Designing a nanobody against a Paenibacillus DUF2642 protein

The target is a DUF2642 domain-containing protein from Paenibacillus, or possibly one domain of it: MTLLRFLLNEPLRRRIRLLQAELELLASRVEHLEHALDAASFPDSATRQQIEASIGLSIIIETTGSVIHGTLIAVHPDALEMVDESGRQVIVPAARITTIKL

The starting nanobody, numbered sequentially like the target: EVQLVESGGGLVQPGGSLRLSCAASGVDFRTYSSGWFRQAPGKGREFVATHVVINGTGRTNYADSVKGRFTISRDNAGNSVYLQMNSLRAEDTAVYYCLFWNPRRPRPGSQSAYWGQGTQVTVSS

In silico complex, binder last:
Amino acid sequence: MTLLRFLLNEPLRRRIRLLQAELELLASRVEHLEHALDAASFPDSATRQQIEASIGLSIIIETTGSVIHGTLIAVHPDALEMVDESGRQVIVPAARITTIKL
Amino acid sequence: EVQLVESGGGLVQPGGSLRLSCAASGVDFRTYSSGWFRQAPGKGREFVATHVVINGTGRTNYADSVKGRFTISRDNAGNSVYLQMNSLRAEDTAVYYCLFWNPRRPRPGSQSAYWGQGTQVTVSS
């Protein structure tokens, strides 16, 4: 690789560096927004990660008025979605959940 | 219109094998998770095996009662799911259902999960 080719490619390398820096900034902002959303949706991001690892597994959710047995199929920002023992899709708002048994 | 067609059920002796198939059509299911559930007479529907897809990465899970005997698999096009059932026991007798679902489907008015109609598996000595 010659010094002349390095100098002739400098405008492109500079533009690549600027684009890479912009991508890093955007990635950092996306990560920050994701953490803020998790904090607003559940009290604990570690608890959310444990629940997400249980998608496709049996779960018991206790609410203020009922106990729901089934299989966890999705974790939403403010709710859990599951299939109950009758095969029905059930969306349980996080605010109503008192206990999660994995 | 979405269709899930289950097949492969039947009557088998204890220790035998069956292979269940579920062919899905009407929507591109390549990004969906899938699974097999069963319902014995007088009992609730319970998970048997699931193939969960998150961010393009697949993970399989099995109920404790079937680990080592049942194997879930998916074709590369993602529109069919299979359950290989080996070393069958009387307690495996149930109606088996396939399910496809999209774990990132929060929109109102959209269906996030689709069930098959079920196929009977009977294990009788």
């Amino acid at each position: 690789m010659t010094l002349l080719r390095f100098l002739l490619n400098e405008p492109l390398r500079r533009r690549i560096r600027l684009l890479q820096a912009e991508l890093e900034l955007l990635a950092s902002r996306v990560e920050h927004l994701e953490h803020a959303l998790d904090a607003a949706s559940f009290p604990d991001s570690a608890t959310r990660q444990q629940i997400e690892a249980s998608i496709g597994l049996s779960i018991i959710i206790e609410t203020t008025g009922s106990v729901i047995h089934g299989t966890l199929i999705a974790v939403h920002p403010d709710a859990l979605e599951m299939v109950d023992e009758s095969g029905r899709q059930v969306i349980v708002p996080a605010a109503r959940i008192t206990t999660i048994k994995l | 219109e979405v269709q899930l067609v289950e097949s492969g059920g039947g009557l088998v002796q204890p220790g035998g094998s069956l292979r269940l198939s579920c062919a899905a059509s009407g929507v591109d299911f390549r990004t969906y998770s899938s699974g097999w559930f069963r319902q014995a007479p007088g009992k609730g529907r319970e998970f048997v095996a699931t193939h969960v897809v998150i961010n393009g990465t697949g993970r399989t899970n099995y109920a404790d009662s079937v680990k080592g005997r049942f194997t879930i698999s998916r074709d590369n096009a993602g529109n069919s799911v299979y359950l290989q059932m080996n070393s069958l026991r009387a307690e495996d007798t149930a109606v088996y259902y396939c399910l496809f679902w999209n774990p990132r489907r929060p929109r109102p008015g959209s269906q996030s999960a689709y069930w098959g109609q079920g196929t009977q598996v009977t294990v009788s000595s």

All structures, and all verdicts on whether a replacement helped or hurt binding, were computed rather than measured.

The first variant, I54N+R59Q+P106H+S112N, was a far poorer predicted binder than the starting design. In the starting complex, Arg59 in the nanobody's CDR2 loop hydrogen-bonded to the backbone of target Ala53 and Ile55, while Ser112 in CDR3 bonded to target Glu81 and Gln89. Binder Ile54 only grazed the target and Pro106 had no regular partner. The variant could not be placed reliably, perhaps because those polar links were disturbed.

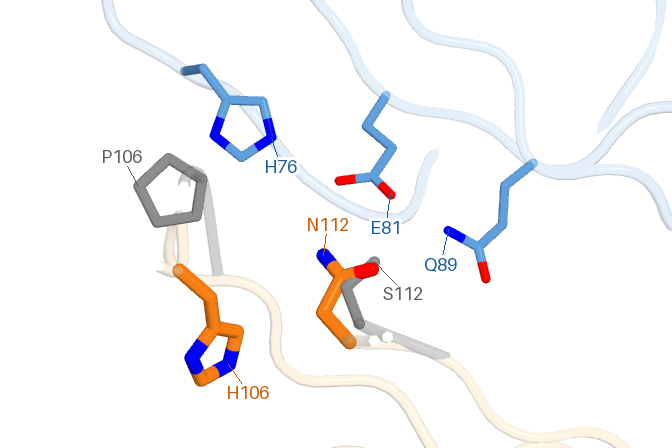
S112N and P106H laid onto the earlier pose near target His76, Glu81 and Gln89, with old side chains gray, new ones orange and target residues blue. Each close-up shows one of several predicted models, with close polar atoms joined by dashes; the discussion ignores those that don't recur across predictions.

N55R left computed binding about the same. The binder's Asn55, in CDR2, had made no lasting contact, whereas arginine formed a salt bridge with target Glu52. Exposed charges give up favorable interactions with water when they pair, which may explain why the bridge brought no clear gain. The starting sequence remained the working design.

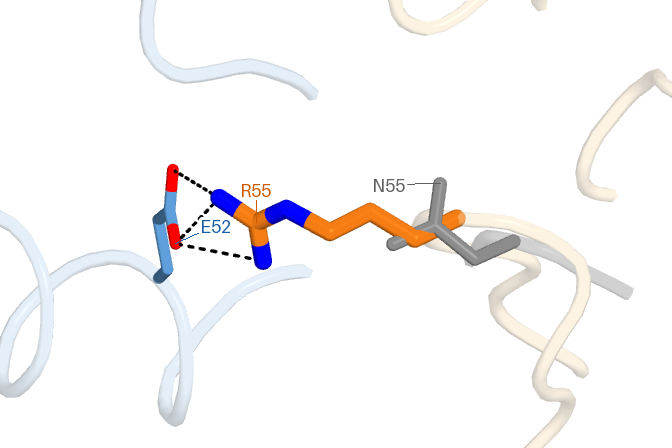
N55R beside target Glu52.

R107Y was expected to reduce affinity and was set aside. Neither arginine nor tyrosine at this CDR3 position touched the target consistently, so the contacts do not explain the loss.

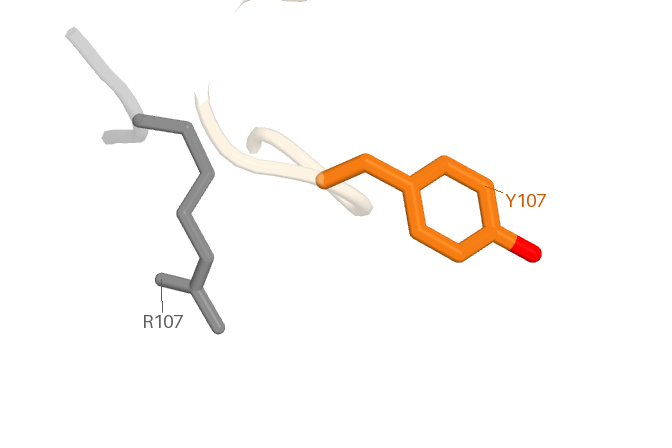
R107Y with the old binder laid onto the new pose and no target residue near enough to draw.

With V52P+I54L+L99F+A113L, the modelled interaction got much weaker. Binder Val52 had rested against target Ile55, and in CDR3 Ala113 had lain against target Gln89 while Leu99 brushed target Val83. No dependable complex emerged. Proline may have distorted the start of CDR2, or the larger side chains may have crowded the interface, but the effects cannot be separated.

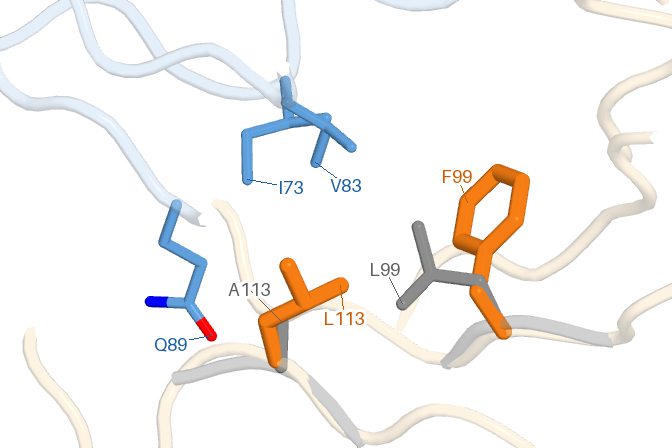
A113L and L99F laid onto the earlier pose near target Ile73, Val83 and Gln89.

V52I+R59G+L99D+P103V was predicted to bind far worse, and its position on the target was uncertain. Glycine removed the side chain behind Arg59's hydrogen bonds, and aspartate put a charge where Leu99 had approached the hydrophobic target Val83. Either could be costly. Binder Pro103, in CDR3, had only skimmed target Ile73, Ala74 and His76.

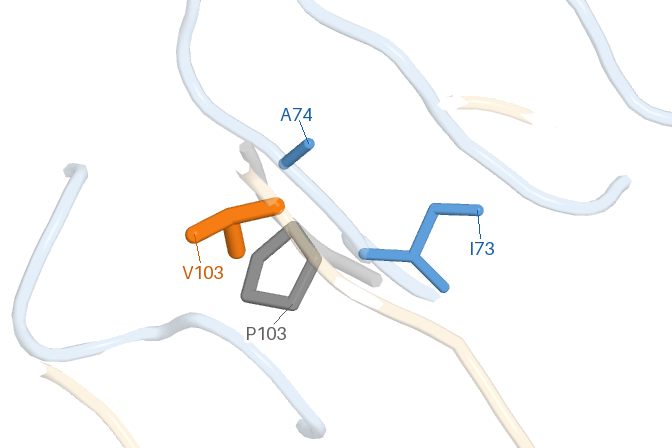
P103V laid onto the earlier pose beside target Ile73 and Ala74.

I54L made a better predicted binder and became the working design. Leucine, like isoleucine, only grazed target Ile55, so its own contact does not explain the gain. Elsewhere in the new model, binder Arg59 also reached the backbone of target Glu52, Arg105 met target His76 and Asp78, and Pro106 leaned on target Ile91. Moving the side chain's branch away from the backbone may have let the nanobody settle a little differently.

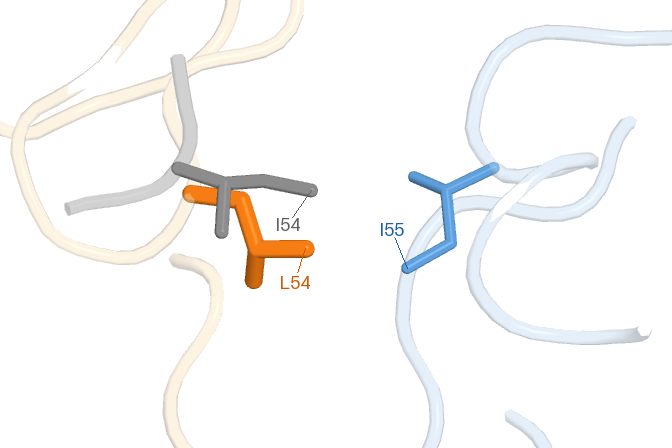
I54L next to target Ile55.

Computed binding went down sharply with R59Y+L99S+R105Y+P106I, which had no trustworthy pose. Binder Arg105 had lain against target His76 and formed a salt bridge with Asp78, a pairing that uncharged tyrosine cannot make. Nor can tyrosine donate hydrogen bonds to several backbone carbonyls as Arg59 could. The smaller residue at 99 and the loss of Pro106 may have added to the damage.

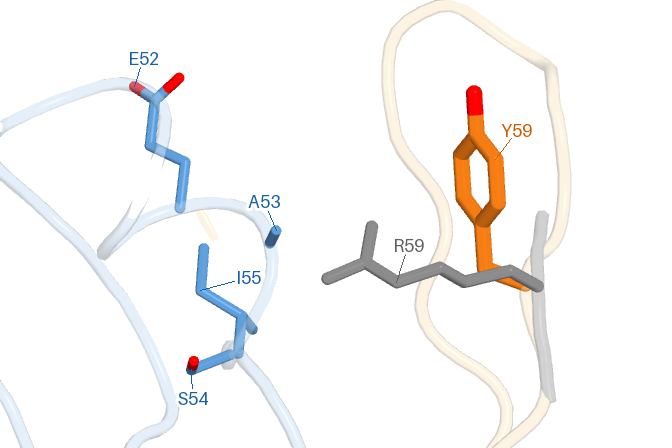
R59Y laid onto the earlier pose beside target Glu52, Ala53, Ser54 and Ile55.

V52A+R59Y+L99F+R104E was also expected to reduce affinity greatly. Alanine offered less surface to target Ile55 than Val52 had, and Arg59's links to the neighboring backbone were given up again. Binder Arg104, in CDR3, had been only loosely in touch with target His76 and Glu81. With no reliable complex to inspect, the effect of reversing its charge was unclear.

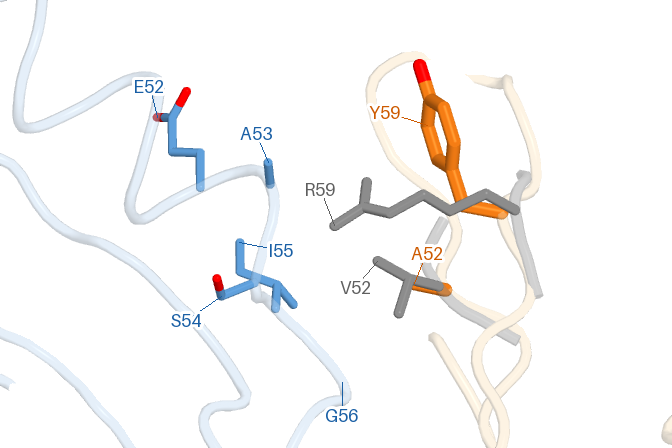
R59Y and V52A laid onto the earlier pose along target Glu52 to Gly56.

V52T+L99P+R105P made the modelled interaction much weaker, leaving no convincing placement even though Arg59 was kept. Threonine brought a hydroxyl to the nonpolar contact with target Ile55, and Arg105's salt bridge to target Asp78 was no longer possible. The new prolines, which restrict the backbone and lack an amide hydrogen, could also have reshaped CDR3.

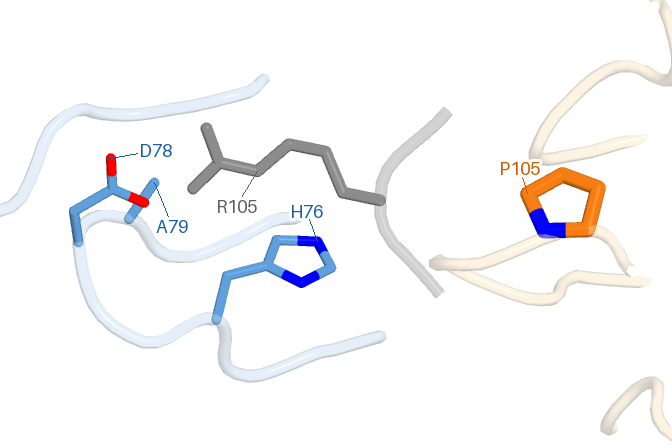
R105P laid onto the earlier pose near target His76, Asp78 and Ala79.

S112H on its own was a far poorer predicted binder. The binder's serine had hydrogen-bonded to both Glu81 and Gln89 of the target. Histidine kept a bond to Glu81 and pressed against it, but lost Gln89. That lost link, or the difficulty of fitting a ring into this version of CDR3, may account for the drop.

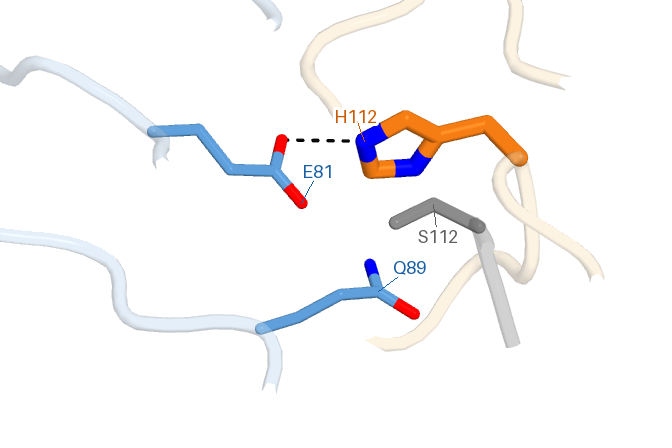
S112H with target Glu81 and Gln89.

V52F+R59E+L99S+S112G was predicted to bind much worse, with no arrangement that could be trusted. Glutamate put a negative charge where binder Arg59 had faced the target's backbone carbonyls, a likely mismatch. Glycine removed the hydroxyl that had served target Glu81 and Gln89, while phenylalanine needed much more room than Val52 beside target Ile55.

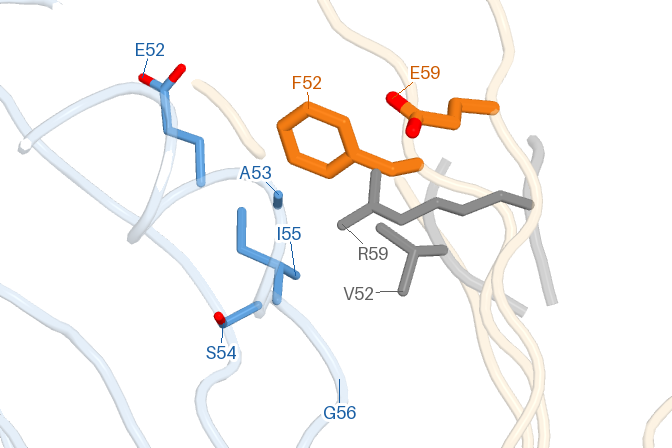
R59E and V52F beside target Glu52 to Gly56.

For V52T+R59H+L99W+A113T, computed binding fell steeply and the docking was again uncertain. Histidine can donate a hydrogen bond, but it probably lacks the reach of binder Arg59 toward target Glu52, Ala53 and Ile55. Tryptophan added considerable bulk near target Val83. Binder Ala113 had been making only slight contact with target Gln89, so little was given up directly there.

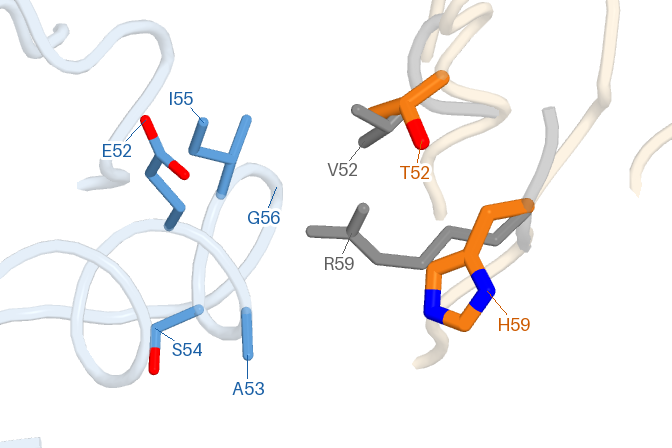
R59H and V52T laid onto the earlier pose along target Glu52 to Gly56.

L54Q+R104Y+P106I+S112Y was expected to lower affinity by a wide margin. It replaced the recently gained Leu54 with a polar residue, removed the proline that met target Ile91, and put a large ring where Ser112 had bonded to target Glu81 and Gln89. No credible pose was found, so the blame could not be narrowed down.

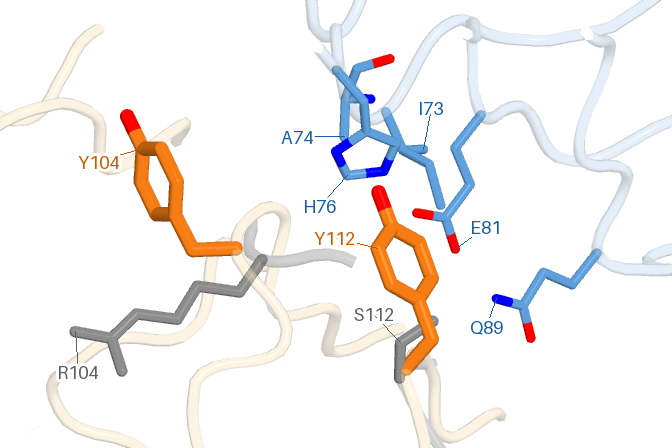
S112Y and R104Y laid onto the earlier pose near target Ile73, His76, Glu81 and Gln89.

W101N made a much poorer predicted binder, with no well-defined complex. Trp101, in the binder's CDR3, had both covered target Ile73 and hydrogen-bonded to its backbone. Tryptophan suits such a spot because it combines a broad nonpolar face with a hydrogen-bond donor. Asparagine has a donor too, but presumably lacked the reach and surface to do the same job.

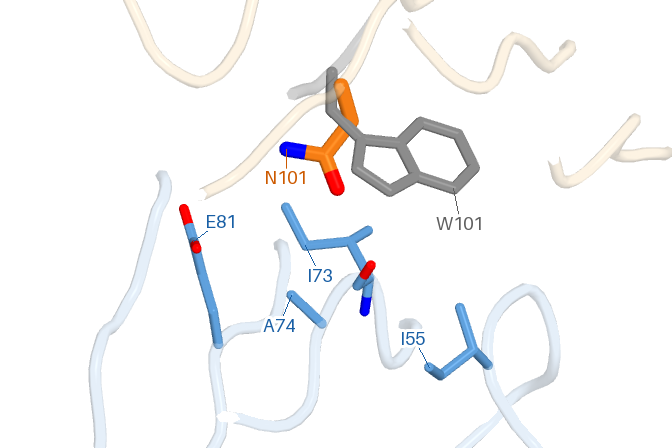
W101N laid onto the earlier pose among target Ile55, Ile73, Ala74 and Glu81.

The modelled interaction got far weaker with R59F+W101D+R104Y+S112K, and the nanobody had no secure placement. Phenylalanine could not reproduce Arg59's hydrogen bonds, aspartate was a poor substitute for the ring over target Ile73, and lysine was much longer than Ser112. Given the previous variant, losing Trp101 might have been enough by itself.

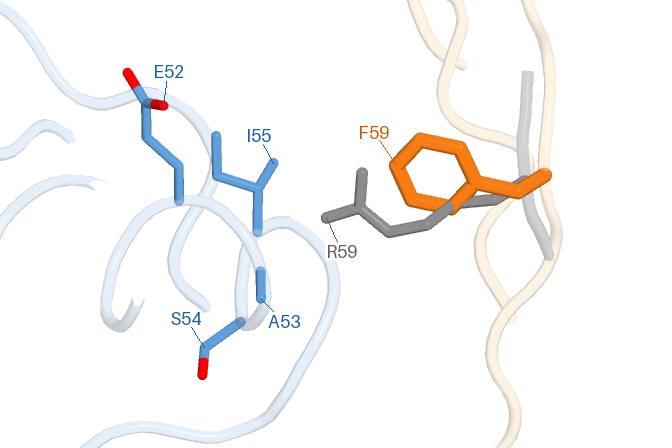
R59F laid onto the earlier pose beside target Glu52, Ala53, Ser54 and Ile55.

P106I alone sent computed binding down a long way. The binder's proline had rested on target Ile91, while isoleucine found no stable contact despite being hydrophobic. Proline's rigidity may have held this stretch of CDR3 toward the target. This replacement could also have contributed to the earlier losses that included it.

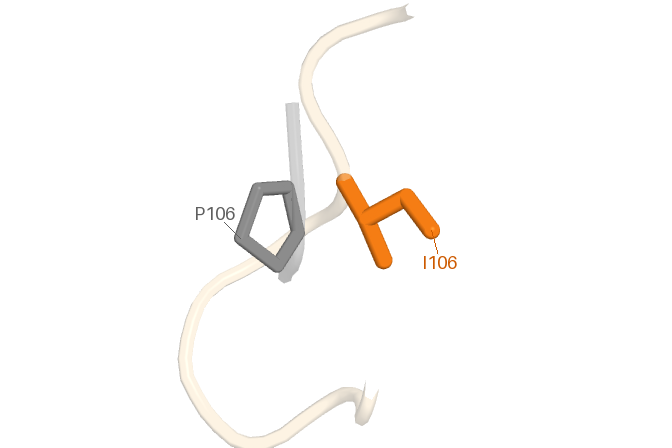
P106I with the old binder laid onto the new pose and no target residue within drawing range.

R104E+R107Y+A113L was predicted to bind better and became the working design. Binder Leu113 sat firmly against target Gln89, which alanine had only brushed. Glu104 still grazed target His76 but no longer Glu81, Tyr107 had no steady partner, and binder Ser112 lost its hydrogen bond to target Glu81. Fuller packing at 113 is a plausible source of the gain, though it was not tested alone. Each of these replacements had previously appeared in a poorer predicted binder, R107Y by itself.

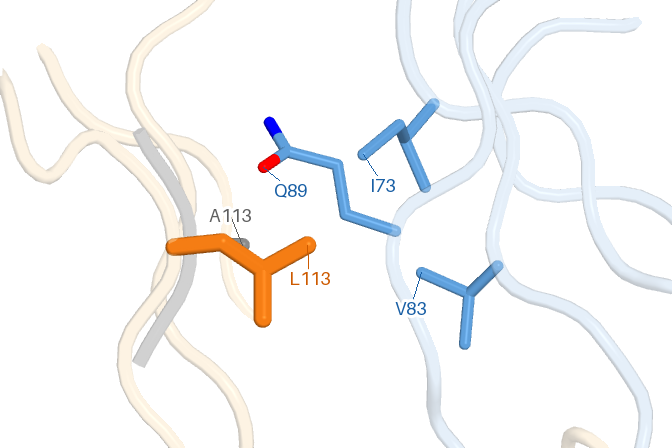
A113L among target Ile73, Val83 and Gln89.

W101V was expected to reduce affinity severely and gave no reliable pose. Valine is nonpolar, but it is small and its side chain cannot hydrogen-bond to the backbone of target Ile73. Together with W101N, this suggested that neither a small polar residue nor a small hydrophobic one could stand in for the binder's tryptophan.

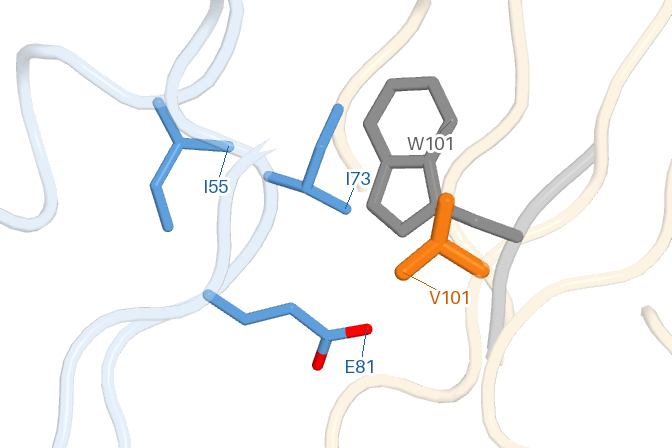
W101V near target Ile55, Ile73 and Glu81.

With N55R+P108A+S110P+S112H, the modelled interaction got stronger, and the variant became the working design. Binder Arg55 formed a salt bridge with target Glu52, and His112 bonded to target Glu81 in place of serine's bond to Gln89. Neither Ala108 nor Pro110 had a regular target contact. Among the unchanged binder residues, Leu54 now lay against target Glu52, and Tyr107 met target His76 and hydrogen-bonded to Asp78.

Shifting a proline from 108 to 110 may have reshaped CDR3 so that it presented Tyr107 and accommodated histidine, although no replacement can be credited individually. In earlier backgrounds, N55R alone had been neutral and S112H alone had sharply lowered computed binding.

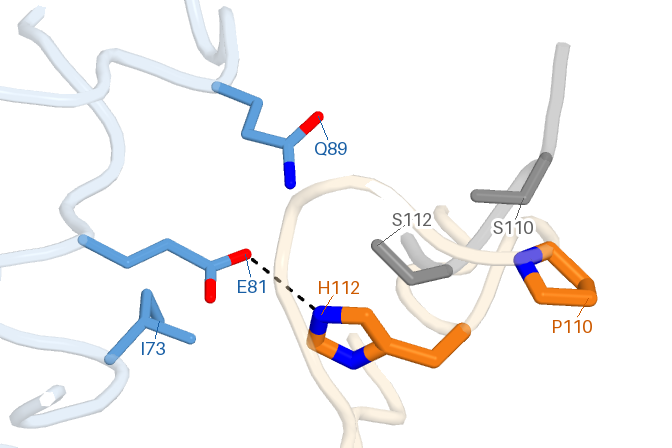
S112H and S110P near target Ile73, Glu81 and Gln89.

This design was the best overall, with a confidently modelled interface and far better predicted binding than the start. It carried I54L+N55R+R104E+R107Y+P108A+S110P+S112H+A113L.

Its sequence was: EVQLVESGGGLVQPGGSLRLSCAASGVDFRTYSSGWFRQAPGKGREFVATHVVLRGTGRTNYADSVKGRFTISRDNAGNSVYLQMNSLRAEDTAVYYCLFWNPERPYAGPQHLYWGQGTQVTVSS

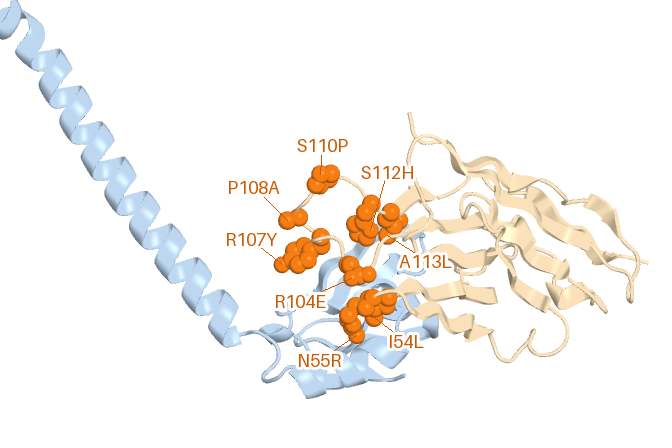
The whole final complex, with the target pale blue, the binder pale orange and side chains that differ from the start as orange spheres.

Against this target, the predictions favored a binder that combined hydrogen bonds to exposed backbone with nonpolar cover for the strands. The clearest case was binder Trp101, whose large ring and donor both served target Ile73. In CDR2, the favored arrangement had Arg59 bonding to the backbone where the target's helix ends, Thr50 bonding to target Gly56, and Val52 against target Ile55. Leucine was preferred to isoleucine at binder position 54, and Arg55 complemented target Glu52 without a demonstrated benefit of its own.

In CDR3, the best model had aromatic Tyr107 across target His76, Asp78, Ala79 and Ile91, with its hydroxyl suited to the aspartate. Polar His112 paired with target Glu81, Pro103 rested on target Ala74, and hydrophobic Leu113 had settled against target Ile73 and Val83. The nanobody's framework, never varied, supplied much of the rest. Phe37 and Trp115 covered target Val83, Phe47 and Asn61 met target Leu57, and the main chain of Arg45 bonded to that of target Glu85.

The predictions argued against shrinking Trp101 or exchanging Pro106 for isoleucine. They also favored leaving Val52, Arg59, Leu99 and Arg105 alone, with less certainty, since those were only ever replaced alongside other residues. Tyrosine at 107 and histidine at 112 were favored only in combination with other changes, so they are best treated as parts of a whole CDR3 loop.